Researcher: The target is a flavodoxin-like domain-containing protein from Levilactobacillus: MGQAVVLYLSNTGHTQGVAEKIAATTGAKLMAIKPQQAYTAADLNWQDNDSRSYHEMHGGRVRPAIEPVDGAAISQATTVYLGFPLWWATAPRPIDTLLDSVDLSGKTVLPFCTSGSSAIDEAVRQLRVDYPAVNWQDGQRFTSNVTAEEIQDWSSKA

The starting binder is a 65-residue minibinder: MELKFDDFTATYDEETKEIKIKAKKPEDNEKKAKKKEKALNKYAKKNKSEEEVKDLIKGLMSQEE

The two are predicted to dock like this:
């Protein structure tokens, strides 16, 4: 009796929109990853080397705090869709905070991302190195134009 | 140096200090490629190292949120 969840980080709604379509298509339970300190527009300014996002992605082992997630739902799931925007071709640090706080070992995890142009490949490579007990699938970059058919095709190949 | 993305390829020539952005499907994306190229070269004029240029390209090409 396999269950599925969609865990996602979204700051301005782009990743949330994709995550909502995945949940609707697959029947998975949708759960937001919420940083305890929300990212402001200034924090998201990739062009500013003093921005919070720049420092988090160029610092050492940075783990921004997140609000608690529904651990029971995650524990019961056999499939996890994990969504995030790409920051400098990798996953934002709150994704690492989530992954440190829950046990996804043995579960099938389908990462997905939104980005201007970057593919998910480098992010997934890094996740496989950092969290090797997780059964990472290859993942997929989506845009807001993603269709239910594309989601079904991607999810069924896992 | 060369970096590949879904819709574009970015190259950086260390002798000329110029970034080039080429669309993989020019018929769909050539205007976007030229806009990205112009923006990146504007920032690269601040005497950035090759590593800093690589980081700048990754930042621009990733950012949507």
């Amino acid at each position: 009796m396999g269950q599925a969840v969609v865990l996602y980080l979204s700051n301005t709604g782009h990743t949330q929109g994709v995550a909502e379509k995945i949940a609707a298509t697959t029947g998975a339970k949708l759960m937001a990853i919420k940083p305890q300190q929300a990212y402001t527009a200034a924090d998201l300014n990739w062009q500013d080397n003093d921005s919070r996002s720049y420092h988090e992605m160029h610092g050492g082992r940075v783990r921004p705090a997140i609000e608690p997630v529904d651990g029971a739902a995650i524990s019961q799931a056999t499939t996890v869709y994990l969504g995030f925007p790409l920051w400098w071709a990798t996953a934002p640090r709150p994704i690492d905070t989530l992954l440190d706080s829950v046990d996804l070992s043995g579960k099938t995890v389908l990462p997905f991302c939104t980005s201007g142009s970057s593919a998910i490949d480098e992010a997934v490579r890094q996740l496989r190195v950092d969290y090797p007990a997780v059964n990472w699938q290859d993942g997929q970059r989506f845009t807001s134009n993603v269709t239910a058919e594309e989601i079904q095709d991607w999810s069924s190949k896992a | 140096m060369e970096l590949k993305f879904d819709d574009f390829t970015a190259t950086y020539d260390e002798e000329t200090k110029e970034i080039k952005i080429k669309a993989k499907k020019p018929e769909d994306n050539e205007k976007k490629a030229k806009k990205k190229e112009k923006a990146l070269n504007k920032y690269a004029k601040k005497n950035k190292s090759e590593e800093e240029v690589k980081d700048l390209i990754k930042g621009l090409m990733s950012q949507e949120e």

Where do they meet?

Modeller: The binder's second helix and tail lie along target loops bearing Trp46, Trp88 and Ser117, while a binder loop reaches toward target Arg141. All structures and effects on binding here come from computation, not experiment. Each trial mutates the parent, the best binder so far, and the contact partners I name belong to the target.

Researcher: The first trial is E65D. The binder's terminal glutamate hydrogen-bonds to Ser10, Thr12 and Thr15. What does shortening it do?

Modeller: The modelled interaction is essentially unchanged, so the parent stays. Aspartate keeps those bonds, though it loses backbone bonds with Gly13 and Trp87. Either acid seems to suit this hydroxyl-rich pocket.

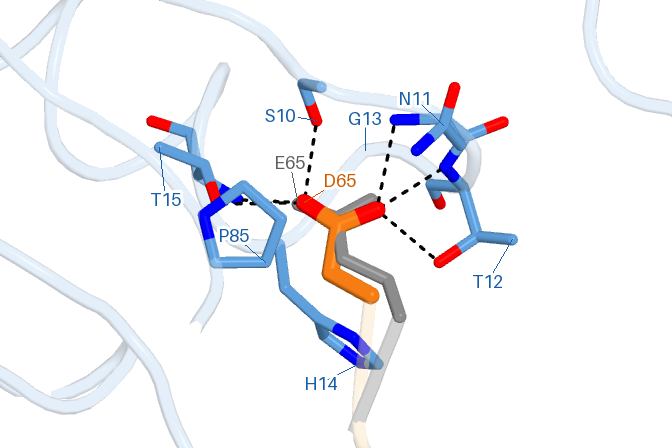
E65D near target Ser10, Thr12 and Thr15, with the old side chain gray, the new one orange and target residues blue. Throughout, dashed lines are the polar contacts of just the one model drawn; a bond that most other predictions lack is treated as absent in the text.

Researcher: And F5V? Binder Phe5, in a loop, rests against Ser117 and Ser118.

Modeller: The modelled interaction gets weaker, and we keep the parent. No reliable binding position emerges, but valine may be too small to cover those serines.

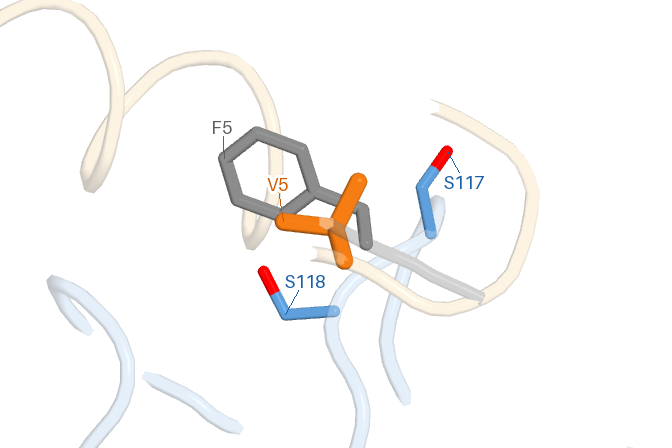
F5V beside target Ser117 and Ser118.

Researcher: What about F5Y, at the same spot?

Modeller: The modelled interaction holds level, and Phe5 stays. Tyrosine covers both serines, although binder Asp6 and Phe8 lose contacts with Ser117. Together with valine, this suggests that the ring matters.

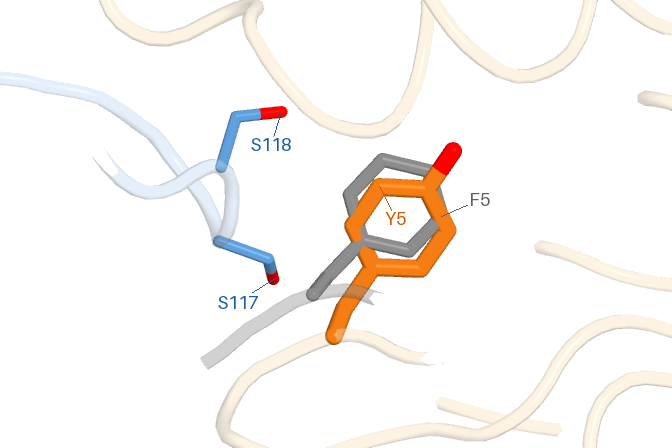
F5Y beside target Ser117 and Ser118.

Researcher: Next come M61S and E64Y. Binder Met61 touches Ser117 and bonds through its backbone to Ser117 and Ser118; Glu64 touches His14 and Ser115.

Modeller: There is no real change in the modelled interaction, so neither is kept. Ser61 bonds to the backbone of Ala89 instead, and Tyr64 finds no lasting partner. New contacts from binder Lys58 and Ser62 may offset the losses.

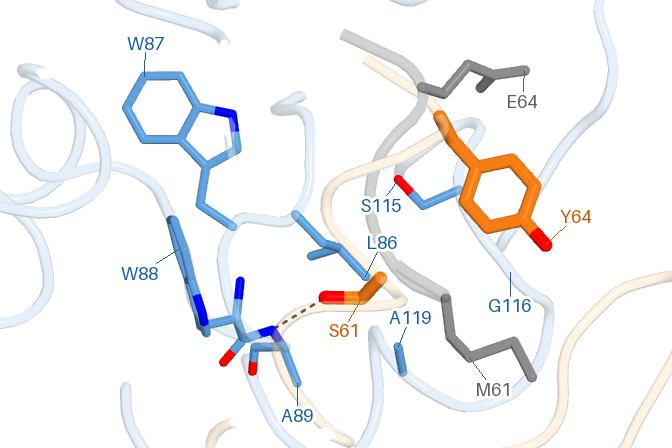
M61S and E64Y near target Trp88, Ala89 and Ser115.

Researcher: How does G59Q fare? Binder Gly59, in the second helix, only grazes Trp46 and Trp88.

Modeller: The modelled interaction gets stronger, making this the new parent. Glutamine lies against both tryptophans and hydrogen-bonds to the backbone of Trp88. It probably fills space that glycine leaves empty, and it also favors a helix more. Farther along, binder Glu64 gains bonds to Thr15 and Thr114.

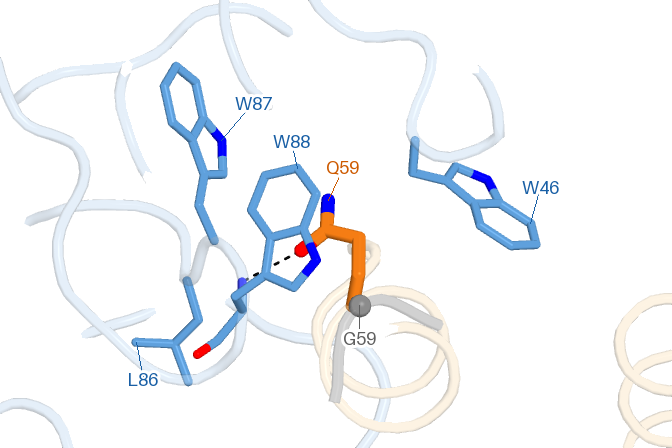
G59Q beside target Trp46 and Trp88.

Researcher: Now K58H with Q59I. Binder Lys58 leans on Trp88, and Gln59 has the contacts you just described.

Modeller: The modelled interaction is far weaker, with no dependable placement, and both are dropped. Branched isoleucine may crowd the tryptophans, or histidine may replace lysine's long chain poorly; this trial cannot separate them.

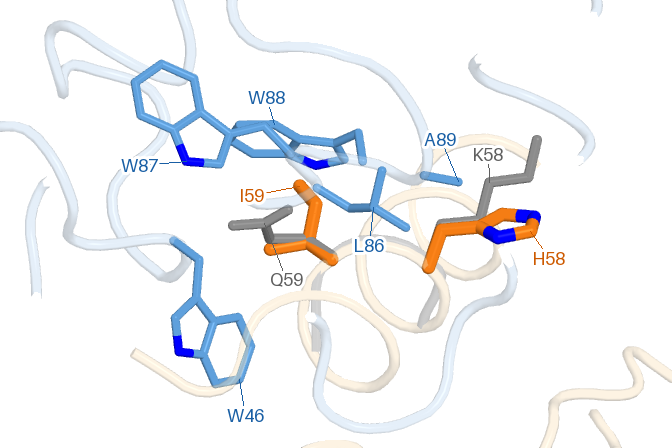
K58H and Q59I near target Trp46 and Trp88, with the variant laid onto the earlier design's pose.

Researcher: What of F5M with F8L? Both binder rings touch Ser117, Phe8 from a strand, and Phe5 also meets Ser118.

Modeller: The modelled interaction weakens sharply, so the parent stands. The placement is uncertain. Flat rings may cover this surface or support the binder's loop better than aliphatic chains, but neither mutation can be blamed alone.

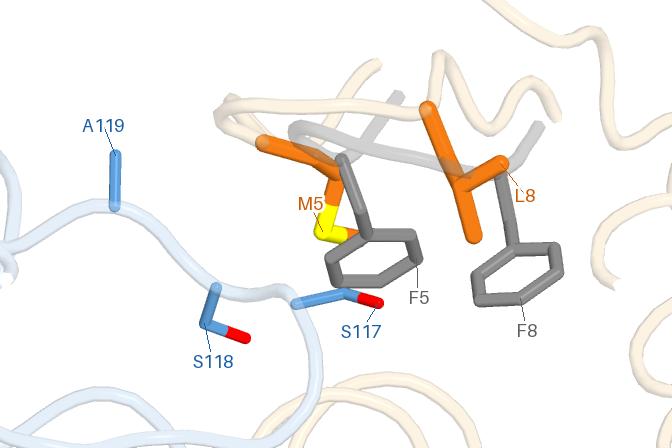
F5M and F8L near target Ser117, Ser118 and Ala119.

Researcher: Then D7Y. In the parent, binder Asp7 forms a salt bridge with Arg141 and a backbone hydrogen bond to Ser117.

Modeller: That leaves the modelled interaction much weaker, and Asp7 remains. No trustworthy complex appears. Tyrosine cannot pair charges with arginine, and its bulk may also disturb the loop.

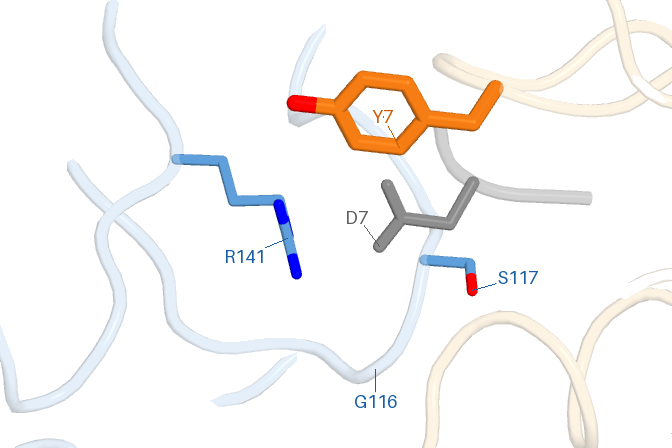
D7Y near target Gly116, Ser117 and Arg141.

Researcher: And D6Y with M61R? Binder Asp6 also pairs with Arg141 and bonds to Ser117, while Met61 sits against Ser117 and Ser118.

Modeller: The modelled interaction gets weaker; we discard both. Arg61 preserves the backbone bonds, but Tyr6 makes no steady contact, and binder Phe5 and Phe8 leave the serines. Binder Lys24 also comes near the like-charged Arg141. A displaced loop is a plausible cause, though either mutation could be responsible.

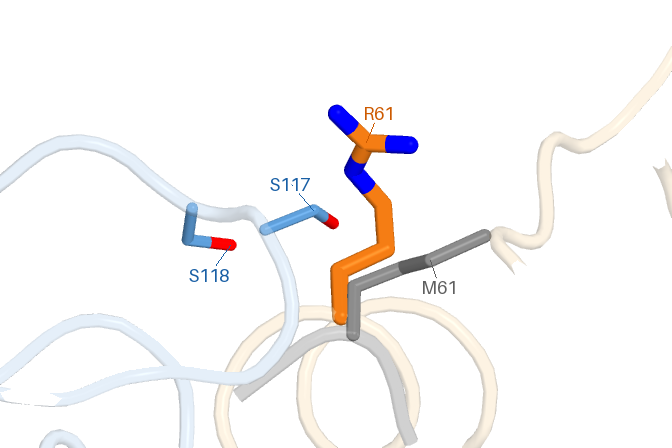
M61R beside target Ser117 and Ser118.

Researcher: What happens with D55E? Binder Asp55, in the second helix, hydrogen-bonds to target His58 and Trp88.

Modeller: A much weaker modelled interaction results, so the parent is retained. The binder has no convincing position. The charge is the same, so the extra carbon probably carries the carboxylate beyond where it can make those bonds.

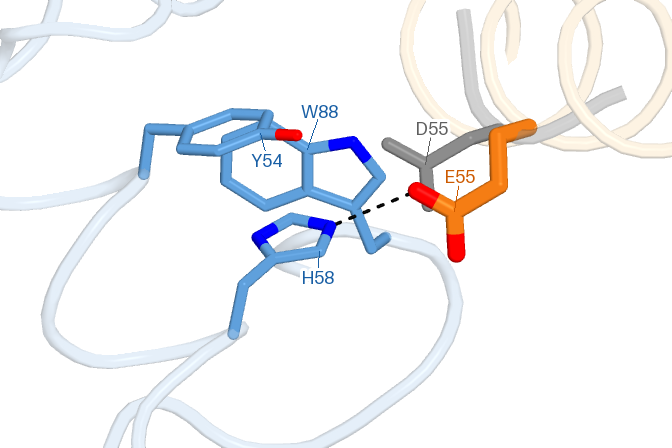
D55E near target Tyr54, His58 and Trp88.

Researcher: Consider D6L with E65L. Binder Asp6 has its salt bridge to Arg141, and in this parent Glu65 only brushes His14 and Gly116.

Modeller: The modelled interaction strengthens, and both enter the parent. Leu6 keeps the backbone bond to Ser117 and nestles against Ser117, Ser118, Ala119 and Arg141, whereas Leu65 hardly reaches His14. Broader packing at position 6 may outweigh the lost salt bridge, although neither mutation is tested alone.

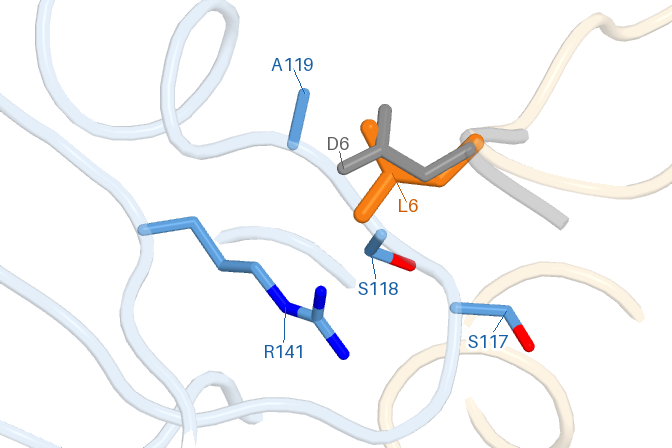
D6L among target Ser117, Ser118, Ala119 and Arg141.

Researcher: How about A39I with S62D? Binder Ala39, in the first helix, has no regular partner. Ser62 touches Leu86 and bonds to the backbones of Ala89 and Gly116.

Modeller: The modelled interaction becomes far weaker, and neither survives. With no reliable complex, I can only suggest that a charge fits badly in serine's enclosed site, or that isoleucine disturbs the binder's fold.

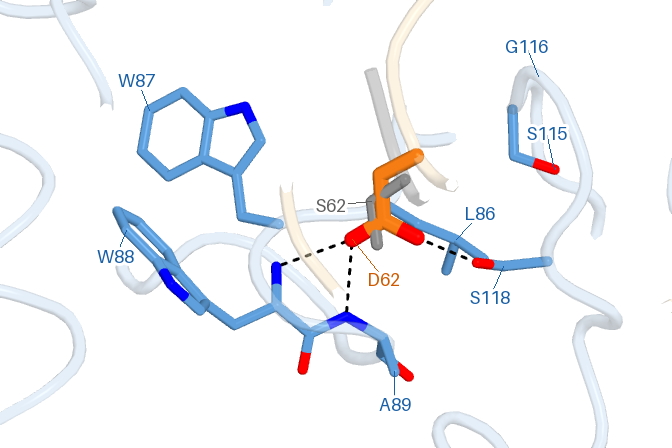
S62D near target Leu86, Ala89 and Gly116.

Researcher: Next are Y43L and L65D. Binder Tyr43, in the first helix, lies against Trp46 and Gln47 and hydrogen-bonds to Gln47. Leu65 skims His14.

Modeller: The modelled interaction gets stronger, and the pair is carried forward. Leu43 touches both residues without the hydrogen bond, while Asp65 makes a backbone bond to His14. Leucine may fit more neatly, or an acid may suit the exposed tail; the contacts do not settle it.

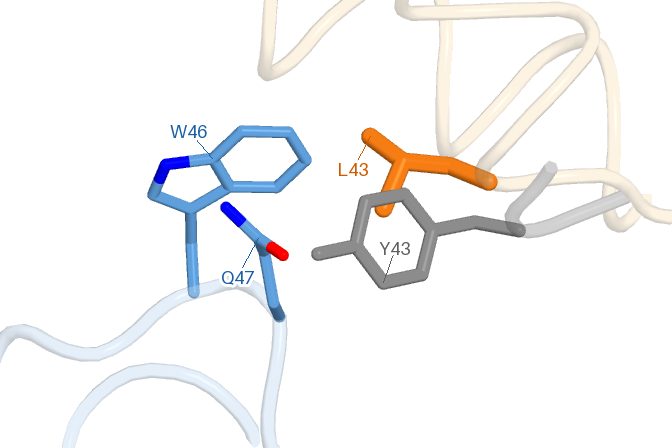
Y43L beside target Trp46 and Gln47.

Researcher: And Q59A? Binder Gln59 still meets both tryptophans and bonds to the backbone of Trp88.

Modeller: Alanine gives a stronger modelled interaction and joins the parent. It touches Trp46 and Trp88 without that bond, so the bond appears dispensable. A methyl group may be enough to fill glycine's gap, while favoring the helix and avoiding the cost of fixing a flexible side chain.

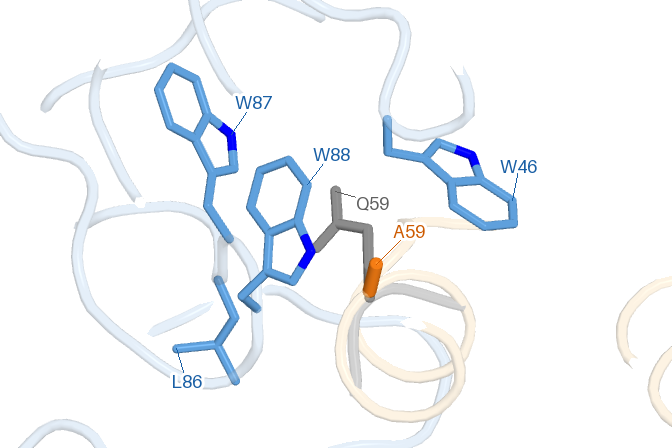
Q59A beside target Trp46 and Trp88.

Researcher: What does L6K do? Binder Leu6 covers Ser117, Ser118, Ala119 and Arg141.

Modeller: The modelled interaction gets weaker, so leucine stays. Lysine keeps the backbone bond to Ser117 but packs only against Arg141, and binder Phe8 loses Ser117. Reduced packing and neighboring positive charges are likely reasons.

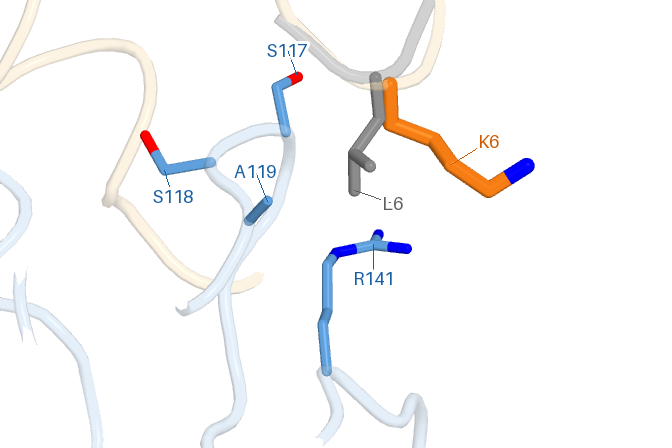
L6K near target Ser117, Ser118, Ala119 and Arg141.

Researcher: And M61Q? Binder Met61 still rests on Ser117, with backbone bonds to it and Ser118.

Modeller: The modelled interaction falls steeply, with no credible placement, and the parent is kept. Polarity alone is a poor explanation, since serine is tolerated here alongside E64Y in an earlier parent. The contacts leave this result unexplained.

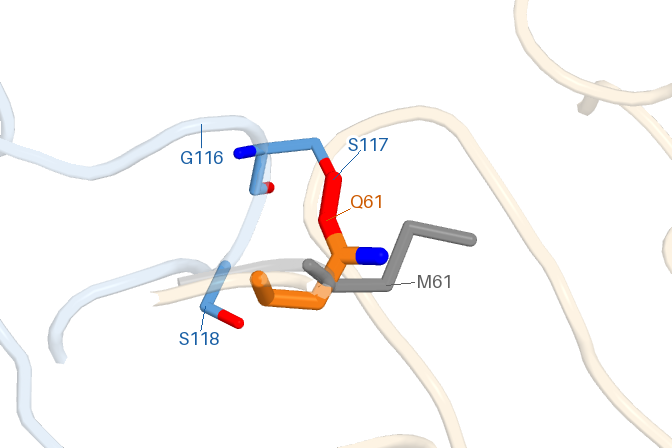
M61Q near target Gly116, Ser117 and Ser118.

Researcher: Which design is best overall?

Modeller: The one from the Q59A trial, carrying D6L, Y43L, G59A and E65D relative to the start. Its interface is confidently predicted, and its modelled interaction is far stronger than the starting binder's.

Its sequence is: MELKFLDFTATYDEETKEIKIKAKKPEDNEKKAKKKEKALNKLAKKNKSEEEVKDLIKALMSQED

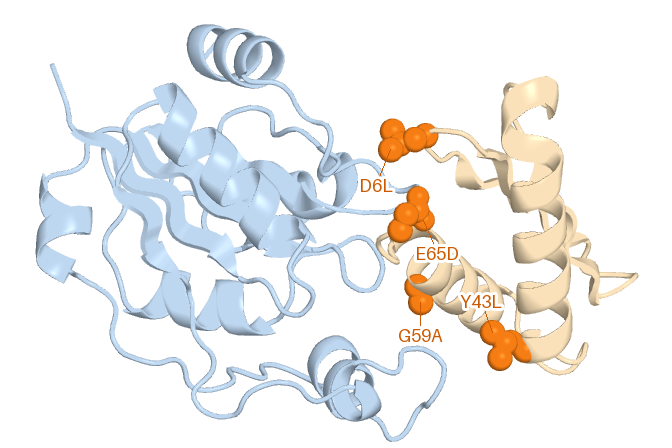
The final complex, with the target pale blue, the binder pale orange and side chains that differ from the start as orange spheres.

Researcher: So what does this target want from a binder?

Modeller: Along the target's Ser117 loop, the predictions favor an aromatic ring at binder position 5, leucine at 6, aspartate at 7 and methionine at 61, with Phe8 retained. Around target Trp46 and Trp88, they favor alanine at binder position 59 and the short acid Asp55, which also bonds to target His58. Binder Leu43 and Leu60 cover target Trp46, Lys58 pairs with target Glu122, Ser62 bonds to target Ala89, and Glu64 bonds to target Thr12, His14 and Thr114, though none of these is tested alone. The binder's last position seems more forgiving.

The predictions disfavor valine at binder position 5, lysine at 6, tyrosine at 7, glutamate at 55 and glutamine at 61. Close fit appears to matter most, and a hydrogen bond or salt bridge can sometimes be traded for it.